The target was a DUF1292 domain-containing protein from Bacillota.

Target sequence: MTERITLLDEMGNKVEFQVLATFGLDDSEYAALLPVNDLKSSTYLLRIEYDDDGGIILVGIDNDEELKDVIEAYEEIQKERLQ

Starting binder sequence: QRFILDWDSLSESVPIILPVLIRYLRRVIESGNDEAVRKLYPVALRMYRYAKEEDKEAVRELIERIESYLRSQ

Co-folded model of the target and the binder:
């Protein structure tokens, strides 16, 4: 079973990702995604936001400190799965 | 960079994001946005069909809340 989602980019193009994890950190939620067309690419770490018009939006993390914390959280999840 | 979830492409193979979907549905119901709630009703029914046993009760509760909300119109 492949856990995949289809997202729309800013141009409206469909982009398919494998969902590696979803997790919370502080008061925010995040997803770790891997593009299906390039499984050797870097993992995308995105913040999950909710749009007032009924959408779920995944956005890049621009704050370096937030990104560092999110990377550490994701690595801990991976470590727990290997133990 | 910014992506939007494509609701039309949801499939039976996406149980890992169900907790996110459930939280989103709750927010929409509480928002009082009639159009959004109506759009999500068939999505909620589809979620129930594909939900794992441990998640079905939570999804069924949301379906009942949506139905109650829509009846109160």
């Amino acid at each position: 079973m492949t856990e995949r989602i289809t997202l729309l980019d800013e141009m409206g193009n469909k982009v398919e990702f494998q969902v590696l994890a979803t997790f919370g950190l502080d008061d925010s939620e995040y997803a770790a995604l891997l593009p299906v067309n390039d499984l050797k690419s870097s993992t995308y770490l995105l913040r999950i936001e909710y749009d007032d018009d009924g959408g779920i939006i995944l956005v890049g993390i621009d704050n370096d400190e937030e990104l560092k914390d999110v990377i550490e959280a994701y690595e801990e999840i991976q470590k727990e799965r290997l133990q | 960079q910014r992506f939007i979830l494509d609701w039309d492409s949801l499939s039976e193979s996406v149980p890992i994001i169900l907790p996110v979907l459930i939280r989103y549905l709750r927010r929409v119901i509480e928002s009082g946005n009639d159009e959004a709630v109506r759009k999500l009703y068939p999505v909620a029914l589809r979620m129930y069909r594909y939900a794992k046993e441990e998640d079905k009760e939570a999804v069924r509760e949301l379906i009942e809340r949506i139905e109650s909300y829509l009846r109160s119109q």

None of these binders was made or assayed; all structures and effects on binding are predictions.

The first variant changed binder glutamine 1 to serine, isoleucine 4 to arginine and tyrosine 24 to histidine, with no appreciable predicted effect. Arg4 kept the backbone hydrogen bond to target Leu8 and added a salt bridge to target Asp51. Ser1 lost contact with target Tyr44, while His24 exchanged target Gly55 and Ile56 for a hydrogen bond to Glu29. The starting design remained the parent, the best design so far.

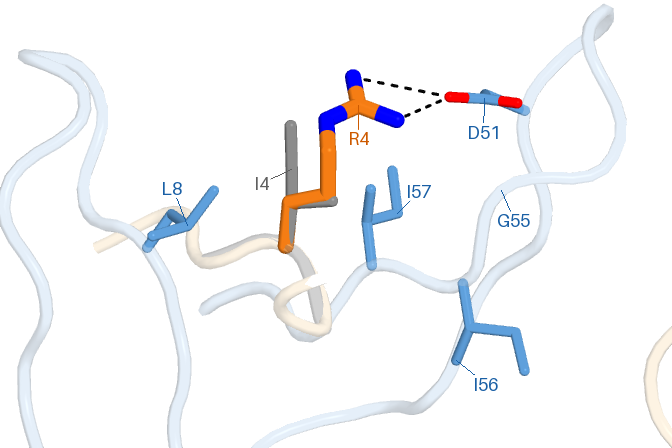
Binder isoleucine 4 (gray) to arginine (orange), with target residues in blue, including Leu8, Asp51 and Ile57. Here and below, any dashes link polar atoms that lie close in one sampled model; some don't hold up in repeat predictions, and the text doesn't count them.

Isoleucine 4 to arginine alone also left predicted binding about level. The arginine again reached target Asp51 and lay against Ile57. A salt bridge may add little when both partners must give up water to form it.

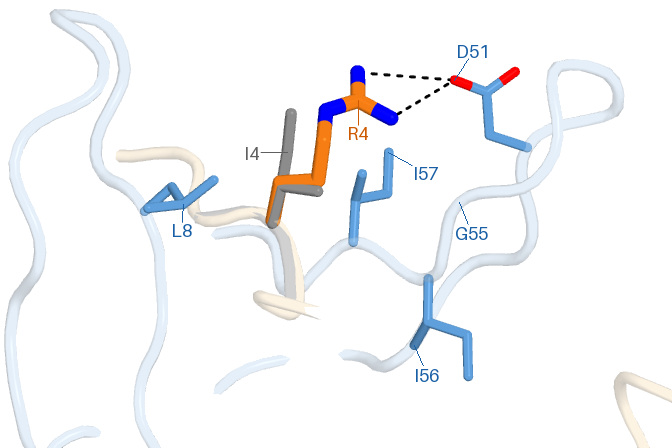
Isoleucine 4 to arginine, beside target Leu8, Asp51 and Ile57.

Arginine 27 to lysine with glutamate 35 to arginine produced a large predicted gain. In the binder's first helix, Arg27 had rested on target Tyr50, whereas Lys27 formed a salt bridge with target Glu29. Binder Leu21 now met Tyr50, and binder Arg23 hydrogen-bonded to target Thr22. Arg35, in the second helix, made no steady contact, although its positive charge may have suited this acidic target. Neither substitution was isolated, and both entered the new parent.

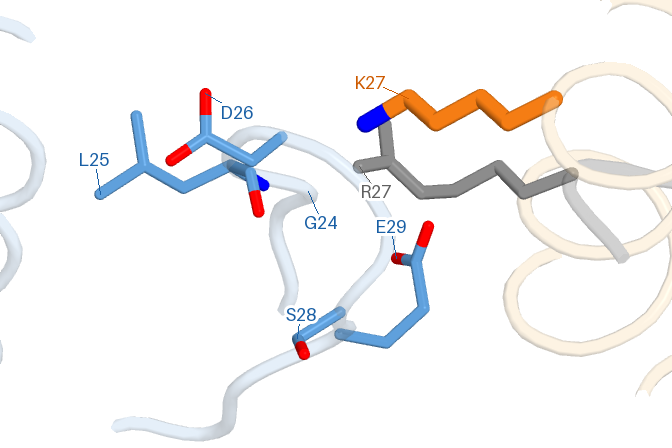
Arginine 27 to lysine near target Asp26, Ser28 and Glu29, with the old binder superimposed on the new pose.

On this parent, isoleucine 4 to arginine caused a large predicted loss and was discarded. Arg4 made the same contacts as before, but binder Arg2, Arg23 and Tyr24 lost interactions with target Ile57, Thr22 and Glu29, respectively. These losses may have contributed; the arginine's own contacts did not explain the result.

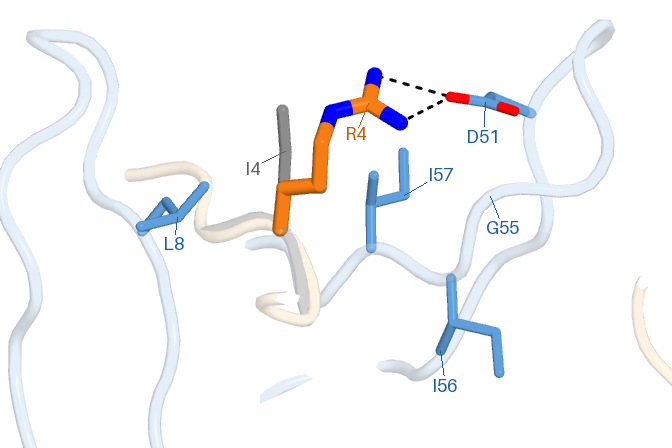
Isoleucine 4 to arginine, shown with target Leu8, Asp51 and Ile57.

With leucine 40 to tryptophan and valine 43 to glutamate, the modelled interface deteriorated sharply. In the second helix, Trp40 kept the leucine's contact with target Tyr50 and extended to Gly54 and Ile56. Binder Val43 had touched all three, but Glu43 only grazed Gly54. A carboxylate beside this largely nonpolar patch, the bulk of tryptophan, or both could have been responsible. Neither was kept.

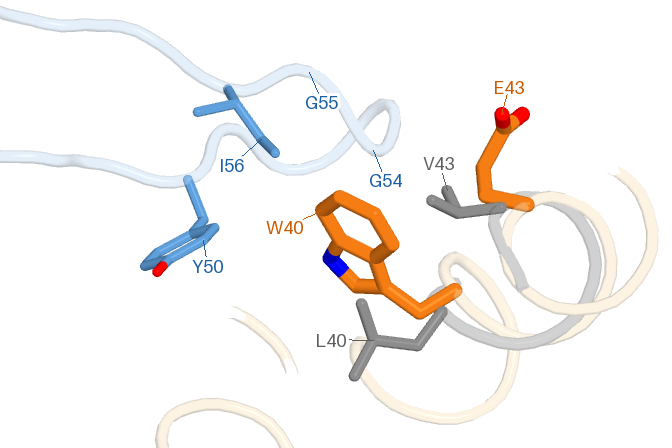
Valine 43 to glutamate and leucine 40 to tryptophan near target Tyr50, Gly54 and Ile56, with the old binder overlaid on the new pose.

Proline 42 to alanine gave a predicted gain and was carried forward. Both residues only brushed the target's Asp52 to Gly54 turn, but binder Arg35 acquired a salt bridge to Asp52. Proline cannot donate a helical backbone hydrogen bond, so its removal may have let the second helix settle more favorably.

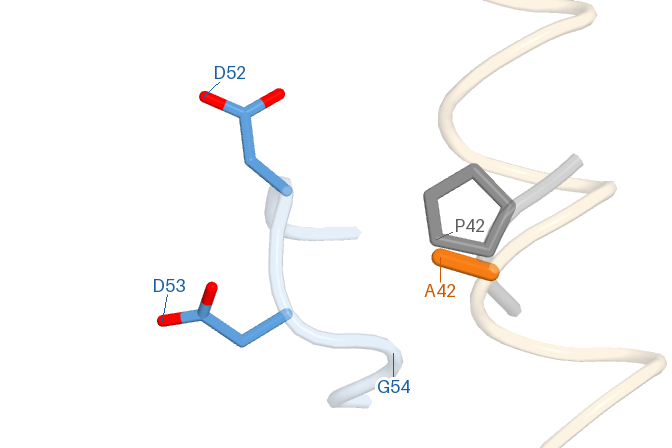
Proline 42 to alanine, next to target Asp52, Asp53 and Gly54.

A predicted loss followed phenylalanine 3 to valine with arginine 46 to glutamine, and the parent stood. From the binder's strand, Phe3 had contacted target Leu7, Asp9, Phe17, Tyr44 and Leu46. Val3 retained the backbone bond to target Leu58 but otherwise reached only Leu7 and Leu8, probably leaving a hydrophobic pocket underfilled. Gln46 also loosened the contact with target Gly54, so the cost could not be assigned to one substitution.

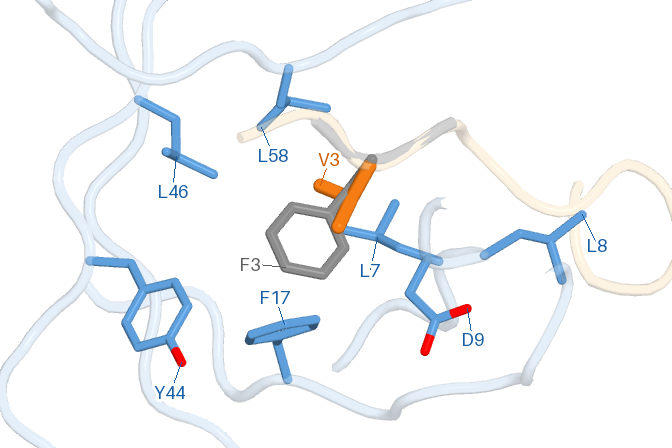
Phenylalanine 3 to valine, among target Leu7, Phe17, Tyr44 and Leu46.

Lysine 27 to glutamate made the modelled interface deteriorate and was rejected. The lysine had hydrogen-bonded to the backbone of target Asp26 and Ser28 and paired with Glu29. Glutamate lost these interactions and sat close to target Asp27, suggesting repulsion by this acidic stretch.

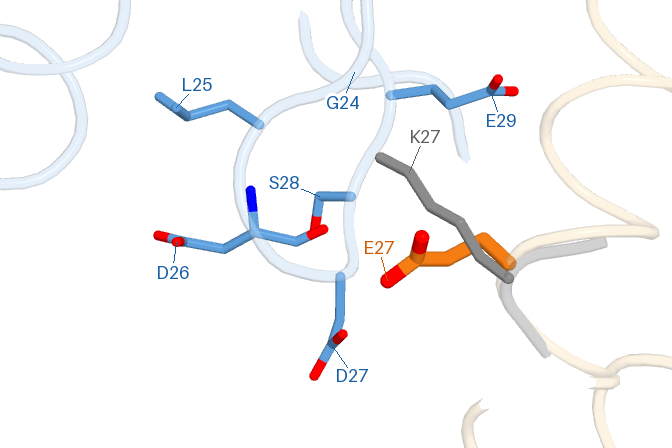
Lysine 27 to glutamate, facing target Asp26, Asp27, Ser28 and Glu29.

The variant combining glutamine 1 to serine, arginine 2 to phenylalanine and isoleucine 16 to lysine showed a large predicted loss and was dropped. Ser1 gave up target Tyr44, while Phe2 still lay against target Glu10 and Ile57 but carried no charge. In the first helix, Ile16 had contacted target Glu3, Arg4, Ile5 and Val19, of which Lys16 kept only Glu3. Lost hydrophobic contact there was a plausible cause, though not tested separately.

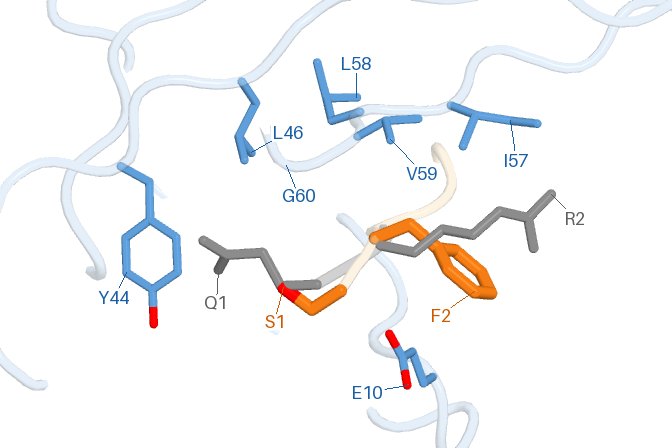
Arginine 2 to phenylalanine and glutamine 1 to serine, with target Glu10, Tyr44, Ile57 and Gly60.

When isoleucine 4 to arginine was combined with proline 19 to arginine and valine 43 to alanine, the modelled interface improved. Arg4 now leaned on target Leu8 without bridging to Asp51. Arg19 replaced a helical proline that had no steady contact and formed a salt bridge with target Glu3. Ala43 lost target Tyr50 but kept Gly54 and Ile56. Elsewhere, binder Glu12 gained hydrogen bonds to target Thr6, and binder Arg35 lost its salt bridge. The contributions could not be separated, and this variant became the parent.

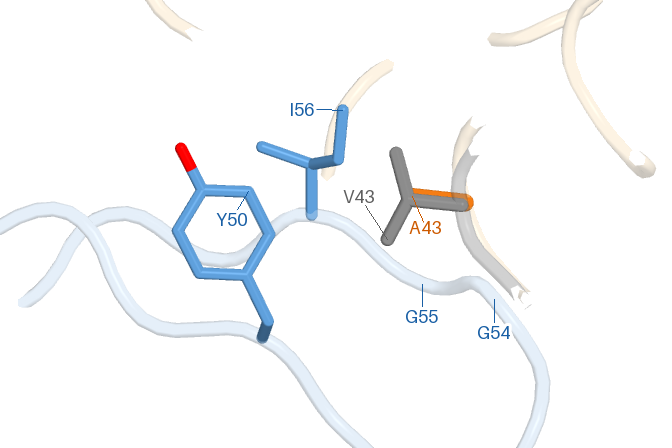
Valine 43 to alanine, beside target Tyr50, Gly54 and Ile56.

Glutamine 1 to histidine was predicted to be neutral and was not adopted. At the binder's N-terminus, histidine preserved both the contact with target Tyr44 and the backbone hydrogen bond to Gly60.

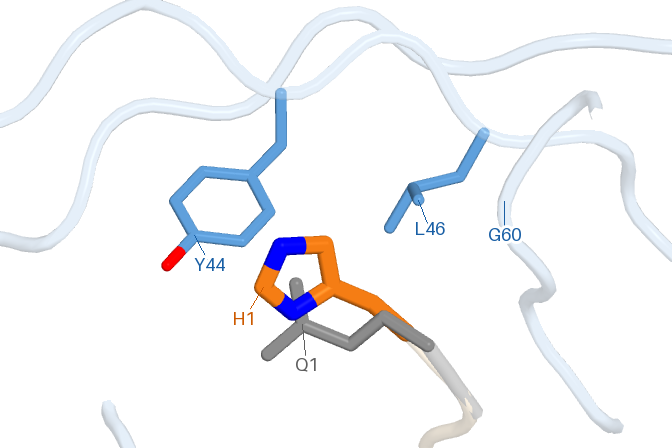
Glutamine 1 to histidine, near target Tyr44, Leu46 and Gly60.

Glutamine 1 to serine brought neither a predicted gain nor a loss, leaving the parent in place. Serine lost target Tyr44 but kept the backbone bond to Gly60, which suggested that this side chain mattered little.

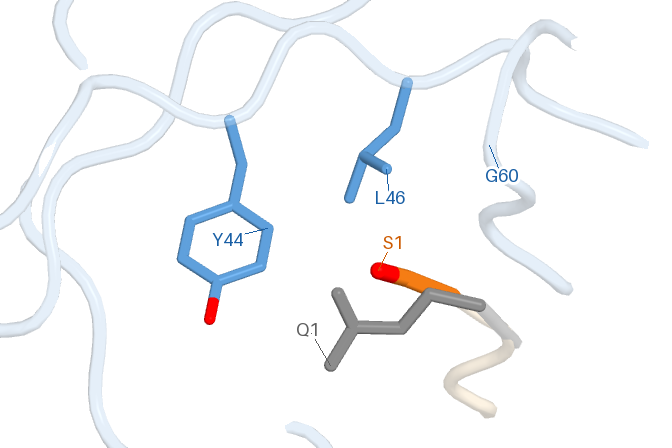
Glutamine 1 to serine, near target Tyr44, Leu46 and Gly60.

Arginine 4 to tyrosine, leucine 5 to valine and lysine 27 to histidine together gave a predicted loss and were set aside. Tyr4 added contacts with target Glu10 and Ile57, but the shorter Val5 lost target Ile5 while retaining Ile56. His27 replaced the lysine's hydrogen bonds to the backbone of target Asp26 and Ser28 with one to Asp27. Either change might have outweighed the tyrosine's added contacts.

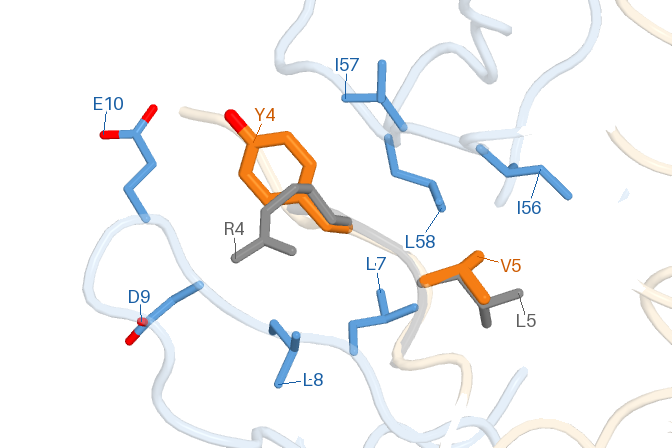
Arginine 4 to tyrosine and leucine 5 to valine, with target Leu8, Glu10, Ile56 and Ile57.

Serine 13 to alanine with leucine 21 to methionine left predicted binding essentially unchanged, and the parent was retained. These first-helix positions kept their respective target partners, Ile5 and Tyr50. Binder Glu12 lost its hydrogen bonds to target Thr6, perhaps offset by new contacts from binder Val20 and Arg23.

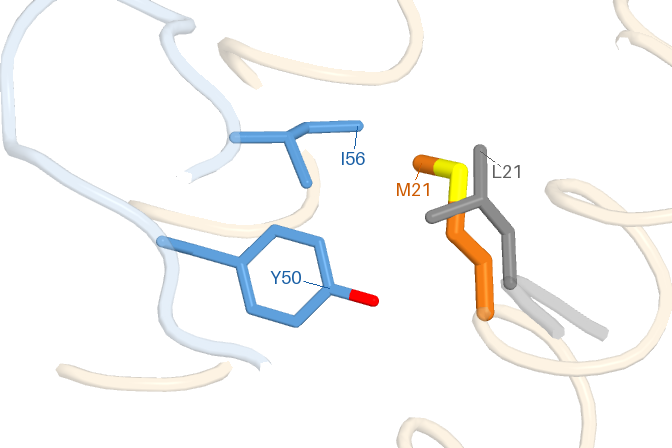
Leucine 21 to methionine, beside target Tyr50 and Ile56.

Glutamate 12 to lysine made no clear predicted difference and was not kept. In the first helix, lysine turned a like-charge approach to target Glu16 into a salt bridge and still hydrogen-bonded to target Thr6. It lost contact with target Ile5 and the Thr6 backbone, however, possibly cancelling the benefit.

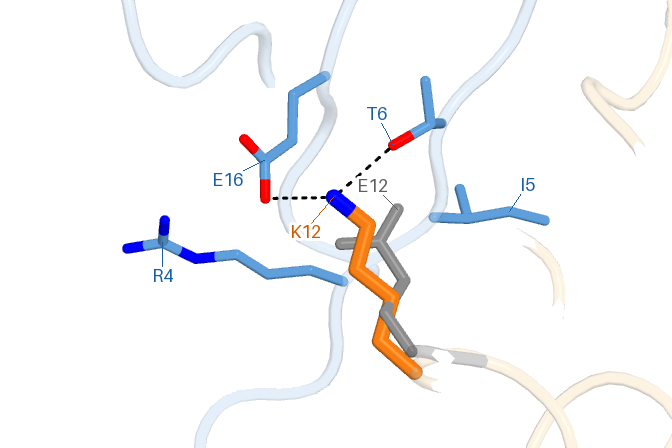
Glutamate 12 to lysine, with target Ile5, Thr6 and Glu16.

After arginine 19 to tyrosine and arginine 23 to leucine, the modelled interface neither improved nor deteriorated, so the parent stayed. Salt bridges to target Glu3 and Glu29 disappeared: Tyr19 only skimmed target Thr22, and Leu23 had no steady partner. The contacts did not explain this tolerance.

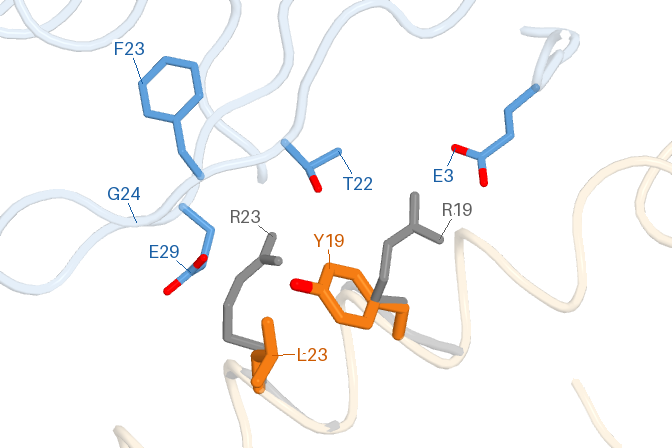
Arginine 23 to leucine and arginine 19 to tyrosine, near target Glu3, Thr22 and Glu29.

The best design overall carried isoleucine 4 to arginine, proline 19 to arginine, arginine 27 to lysine, glutamate 35 to arginine, proline 42 to alanine and valine 43 to alanine. It showed a large predicted gain over the start, with a confidently modelled interface.

Final binder sequence: QRFRLDWDSLSESVPIILRVLIRYLRKVIESGNDRAVRKLYAAALRMYRYAKEEDKEAVRELIERIESYLRSQ

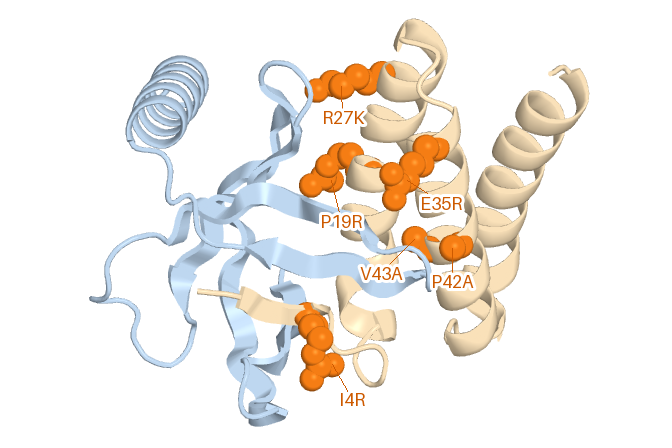
The whole final complex, with the target pale blue, the binder pale orange and side chains that differ from the start as orange spheres.

The predictions favored a binder whose N-terminal segment paired backbone to backbone with target Thr6, Leu8, Ile56, Leu58 and Gly60. Combined substitutions pointed to substantial hydrophobic side chains at binder positions 3, 5 and 16: phenylalanine among target Leu7, Phe17, Tyr44 and Leu46, leucine against target Ile5 and Ile56, and isoleucine against target Val19. They also suggested a small nonpolar residue at binder position 43, facing target Gly54 and Ile56. Single substitutions favored lysine over glutamate at position 27, beside the target's acidic loop, and alanine over proline at position 42.

Binder positions 1, 12, 13, 19, 21 and 23 tolerated changes, whereas the effect of Arg4 depended on its context, and extra salt bridges did not reliably bring a predicted gain. The predictions argued against negative charge at position 27 and, less directly, against shrinking Phe3 or Leu5, placing charge at positions 16 or 43, or enlarging Leu40.